Client: What surface does the binder cover on this target, a polyketide cyclase from Gammaproteobacteria?

Consultant: Several helices, a strand edge and nearby loops, mixing aromatic and charged side chains. Every structure and outcome here is a computed prediction, with no assay behind it.

Client: The target sequence is: MSNNESLGIIKQLDGQYVATLEREIEHKVENVWSMLVDSSHLLEWLAPGTIELRVGGSAKLDFVDSGIIIDSKVSAFEEEKILEYSWSGPGEPERPVRWELQSEGGATRLTLRLTCPINEDIARSCAGWEAHLMMLLAAIEGVPIKFPFERFQETREVYKDMILE

The starting minibinder, our first baseline, is: MKEEIKELMDELDDEAREVAEILLELIDEDEEAGRIKDNPAKSVLASGPESGFAGQFKDNEPIQELLRR

Computed backbone of the complex, before any changes:
């Protein structure tokens, strides 16, 4: 499958959901990486915040007007290749989000891995991240867009069907 | 919280009202699944679509106050 619009996959592993989303981005790996780690770019498609780029570094994203805060630690790091931190605030369960980048002849394959407890709504999370990835693709082209709620709802229904056992 | 959001919907423009309906749906899903939280709206936001909902209600202070509780 070579279509960037292909939805990801969801697996159950050791009492958790693990989902994998992928994009092929027609930008060099260093440009895609800056979208993931540079505060000035993060606010364009995700949230205001800062990430200390080392294992054990602070990962803080602040959704200012709503009071929602991601406040966690970087659990994996390799410059321009790997960034992982938990999508969680104080007192919340660990929800690792792991970014992996692979350079492909002037383009980048981006892989996003999401992990969360089995009692949480992984379809909602996948659909939310699909929407944010659309925002990332627009922002890296210099034309940021608003959260695409129609796409979020569409993909959420597809992901919900994937969870049916 | 759902009743408070519903009371404010008449003050929203059409686009924001559609988003508020999505928020209410997600809160209902959490309640049906037994994922009851102190702030259901905030819990929904934290699970994925944060920038979307926050941005959509940016100019509605009563809803922003509900999200911040």

Edited positions are the binder's, and their partners are the target's. The first trial is R35A+Q64E. Loop residue R35 forms a salt bridge with D121, and Q64 in helix 5 rests on D65.

Consultant: Predicted affinity falls sharply, and no reliable pose emerges. Losing a salt bridge and putting an acid beside D65 could both hurt.

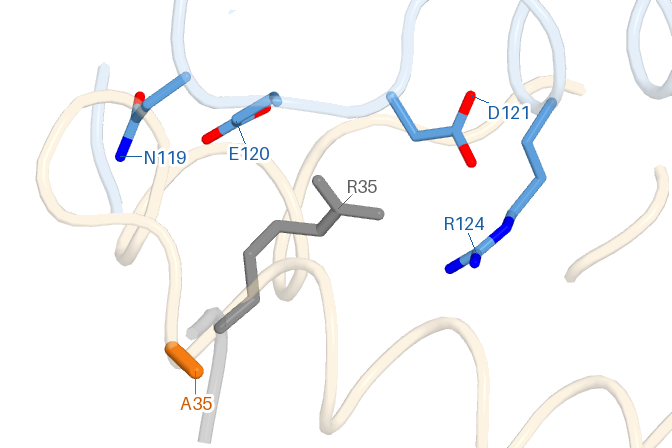
R35A, overlaid on the earlier pose near target D121 and R124, with the old side chain gray, the new orange and target residues blue. Only one of the repeated predictions is pictured each time, with dashes for its possible hydrogen bonds; a bond that most other predictions lack is treated as absent in the text.

Client: What about F53M+Q64E? F53, in helix 4, lies against F149.

Consultant: Computed binding goes down. M53 reaches F147 and F149, but E64 hardly meets D65, possibly through charge repulsion.

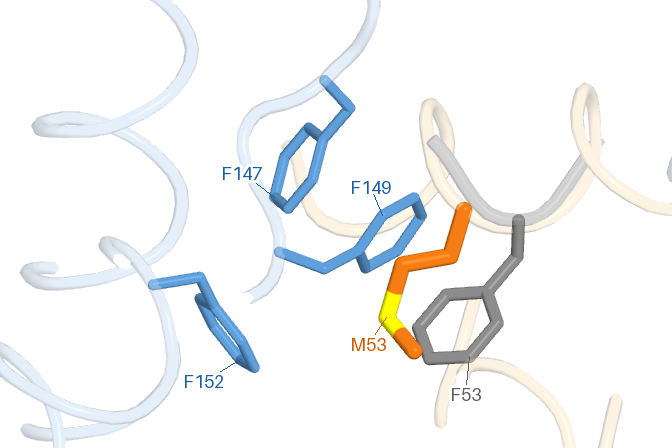
F53M beside target F147, F149 and F152.

Client: In E15D+S47G, helix 2's E15 pairs with K146, and loop residue S47 hydrogen-bonds to S125 through its backbone.

Consultant: Predicted binding is about the same, so the baseline stays. The shorter D15 loses its partner, while G47's backbone bonds to W129. The salt bridge seems dispensable.

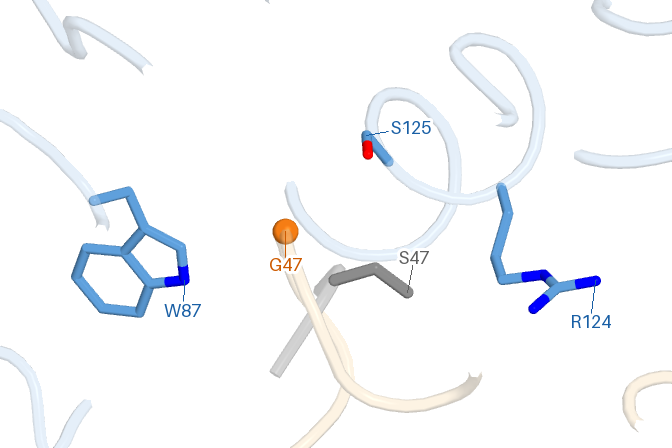
S47G near target W87, R124 and S125.

Client: And G52P+F53Y? G52, next to F53 in helix 4, only grazes F147 and F149.

Consultant: Predicted binding is much weaker. P52 meets F149, but Y53 nearly loses it. Proline may distort the helix, or the added hydroxyl may fit poorly.

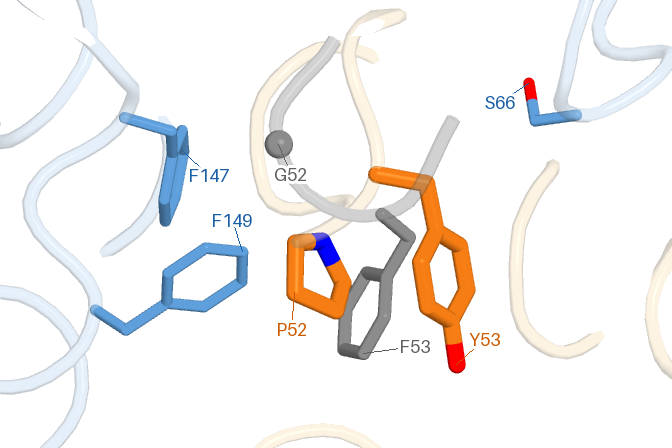
G52P+F53Y near target S66, F147 and F149.

Client: Next is D30S+P49E. D30 in helix 2 pairs with R124, and P49 starts helix 4 against F147 and F152.

Consultant: Computed binding goes down steeply, leaving no trustworthy pose. Plausible causes are the lost charge pair and an acid placed among aromatic rings.

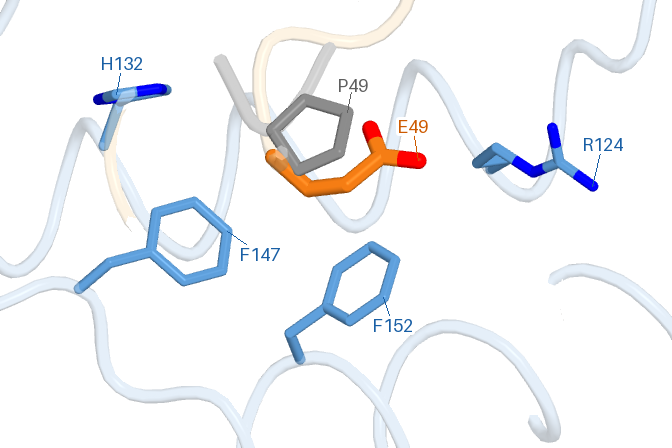
P49E near target H132, F147 and F152.

Client: How does E50Q+Q56Y fare? In helix 4, E50 touches F63 and I68 and hydrogen-bonds to W87, while Q56 brushes K146 and F149.

Consultant: Predicted affinity rises, making this the baseline. Q50 sits against R124 and F152 and bonds to R124's backbone. Y56 covers K146, F147 and F149 and bonds to F147's backbone. Removing a charge from greasy surroundings and adding a ring may both help.

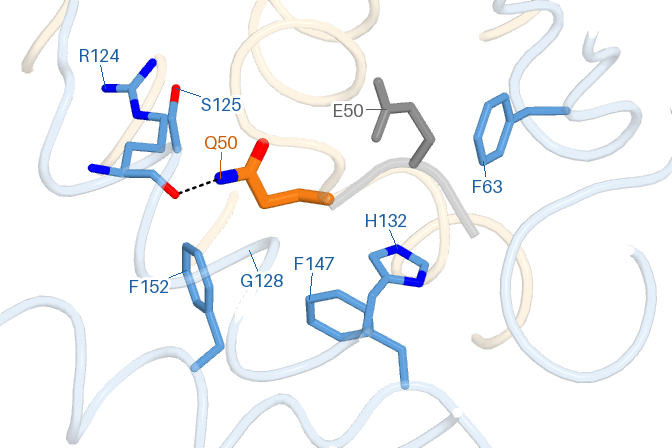
E50Q near target F63, R124 and F152.

Client: Then K42E+A46R, where both old residues, in helix 3, contact I68?

Consultant: Predicted binding is weaker. R46 gains a salt bridge with E92 and a bond to I69's backbone, but E42 brings a like charge near E92, perhaps outweighing them.

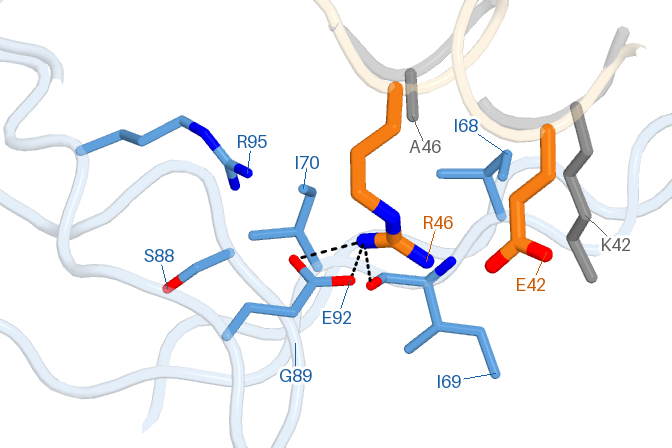
K42E+A46R around target I68, I69 and E92.

Client: Consider L26M+G52S. L26 in helix 2 lies against R124, F152 and R156, and G52 just skims F147.

Consultant: Computed binding goes up, and both edits join the baseline. M26 keeps leucine's partners, while S52 packs against F147 and hydrogen-bonds to H132. That bond is a plausible gain, though methionine's flexibility could also contribute.

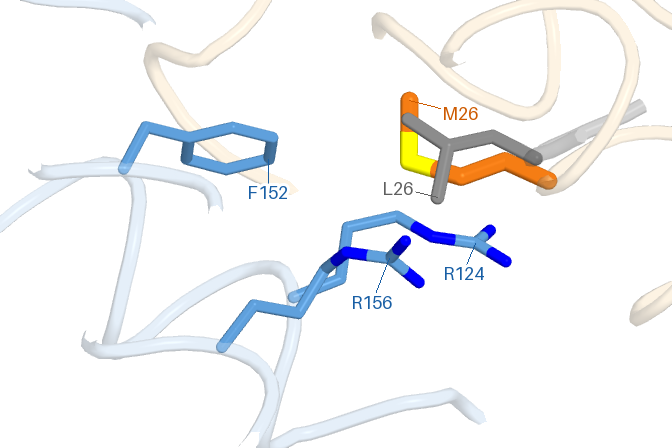
L26M beside target R124, F152 and R156.

Client: What of L45K+Q50T? L45 in helix 3 rests on I68, and Q50 on R124 and F152.

Consultant: There is a large fall in predicted affinity. Both keep those partners, and K45 adds a bond to S66's backbone, so their contacts explain little. Lysine may be costly beside hydrophobic I68, and branched threonine suits helices less well.

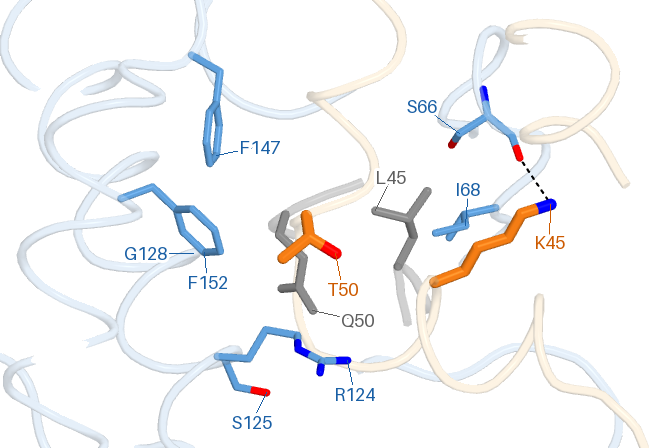
L45K+Q50T near target S66, I68, R124 and F152.

Client: Take F53R+R68H. F53 now touches F147 and F152, and R68 in helix 5 bonds to V64's backbone.

Consultant: Predicted binding is far weaker. R53 keeps both partners but puts a charge among the rings, and H68 seems too short to hold the bond.

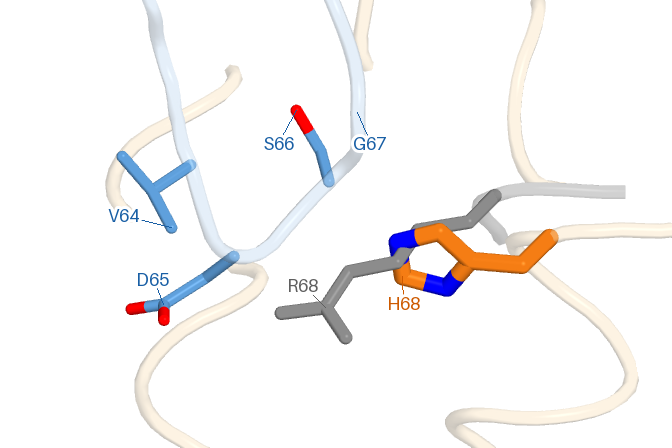
R68H beside target V64, D65, S66 and G67.

Client: And R35N+A46L? R35 still pairs with D121, while A46 now has only glancing contact with I68, W87, E92 and R95.

Consultant: Computed binding goes down a long way. N35 loses the salt bridge and merely brushes N119. L46 meets I68, though its bulk may shift the binder.

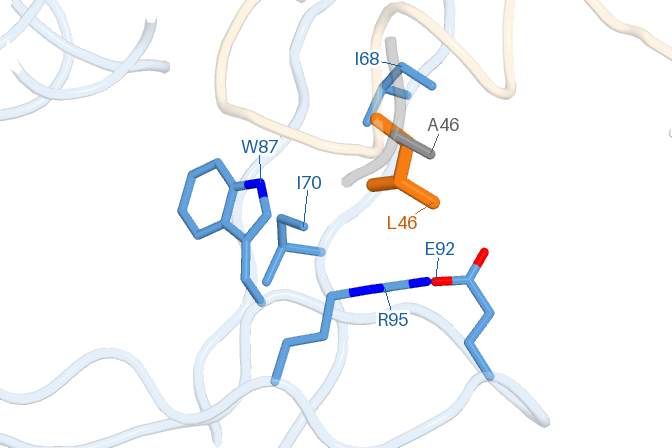
A46L near target I68, W87, E92 and R95.

Client: What if the pair is K42L+A46L, with K42 starting against I68?

Consultant: Predicted affinity falls heavily. Both leucines touch I68, yet binder R68 loses its bond to V64, as in the previous trial. The shared A46L is suspect, though never tested alone.

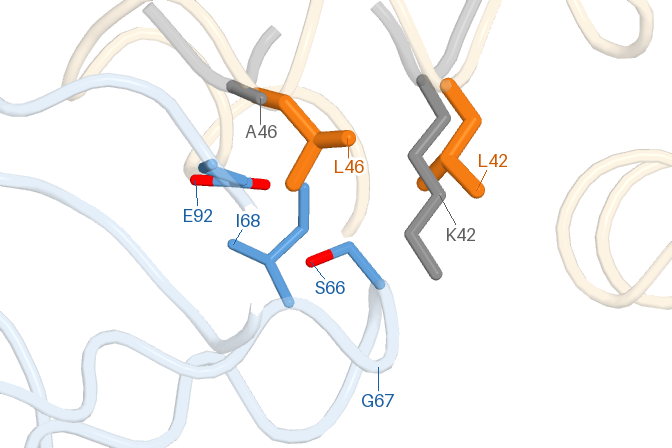
K42L+A46L near target I68 and E92.

Client: Now I22Y+Q64L. I22 in helix 2 contacts F149 and Q153, and Q64 now hydrogen-bonds to D65.

Consultant: Predicted binding is stronger, and this becomes the baseline. Y22 keeps those partners, adds F152 and hydrogen-bonds to R156, while L64 rests on D65 without glutamate's charge. Tyrosine plausibly suits this border between aromatic and polar surface, but the edits share the credit.

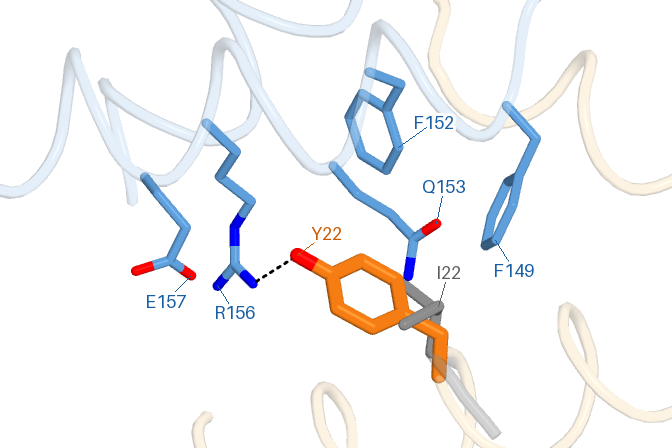
I22Y beside target F149, F152, Q153 and R156.

Client: How about S43G+S52F? S43 in helix 3 grazes R124, and S52 bonds to H132 and touches F147.

Consultant: Computed binding goes down markedly. G43 has no lasting contact. F52 meets F147, F149 and F152 but gives up the H132 bond, and binder residues 46, 48 and 49 lose backbone bonds. The ring may crowd the site, and glycine may loosen helix 3.

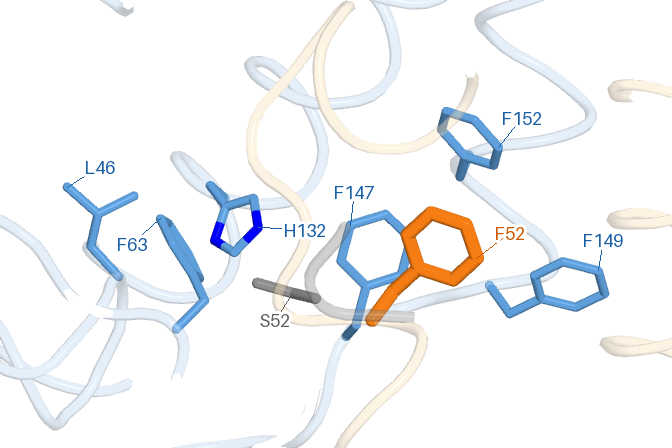
S52F near target H132, F147, F149 and F152.

Client: For V19F+K42R, V19 in helix 2 sits on F149, and K42 now scarcely reaches I68.

Consultant: Predicted affinity falls a great deal. F19 still meets F149, and R42 touches I68 and bonds to G67's backbone. However, binder L45 loses I68 and binder F53 loses F152, suggesting that the larger side chains displace existing contacts.

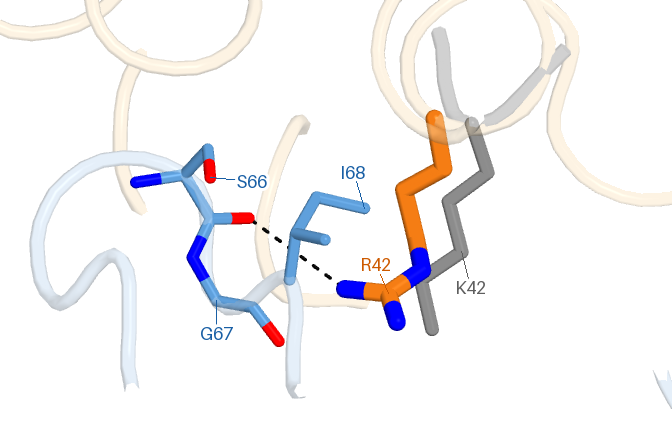
K42R beside target S66, G67 and I68.

Client: And R35I+S43D? R35 now just lies near the like-charged R124, which S43 brushes.

Consultant: Predicted binding is weaker. Neither new residue holds a steady contact, and the contacts leave the loss unexplained.

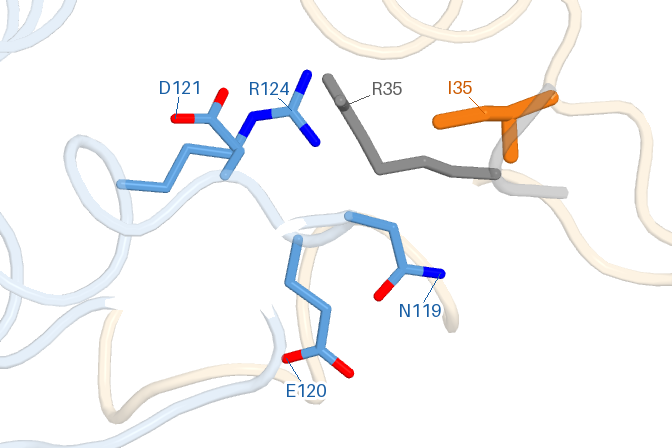
R35I near target D121 and R124.

Client: Which design comes out best?

Consultant: The one carrying I22Y+L26M+E50Q+G52S+Q56Y+Q64L. Its modelled interface is confident, and its predicted binding is much stronger than at the start.

Its sequence is: MKEEIKELMDELDDEAREVAEYLLEMIDEDEEAGRIKDNPAKSVLASGPQSSFAGYFKDNEPILELLRR

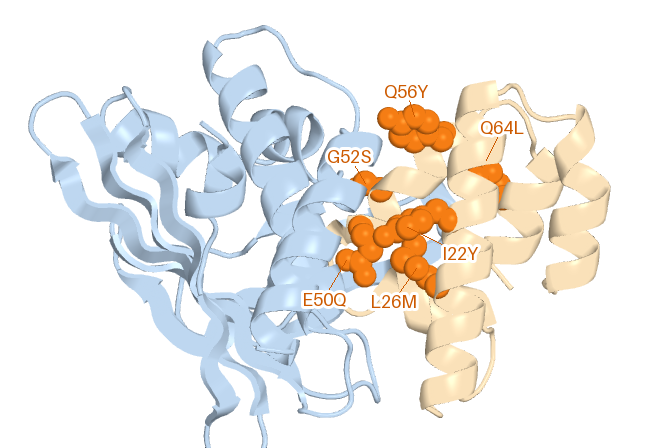
The final complex, with the target pale blue, the binder pale orange and the changed side chains as orange spheres.

Client: So what does this target want from a binder?

Consultant: The predictions favor covering target F147, F149 and F152 with hydrophobic and aromatic side chains, here binder V19, Y22, M26, F53 and Y56, with the tyrosines also making hydrogen bonds. Near target H132, they favor binder P49 and a small polar residue at 52. Around target R124, they favor acids at binder 29 and 30 and neutral glutamine at 50. Along target 64 to 68, the preferred set is binder L45, L64 and R68.

They lean against acids near target D65 or E92, charges among the aromatic rings, extra bulk at binder 19 or 46, proline or phenylalanine at 52, and replacing binder R35, K42 or F53. Since every edit comes paired, each of these preferences remains an inference.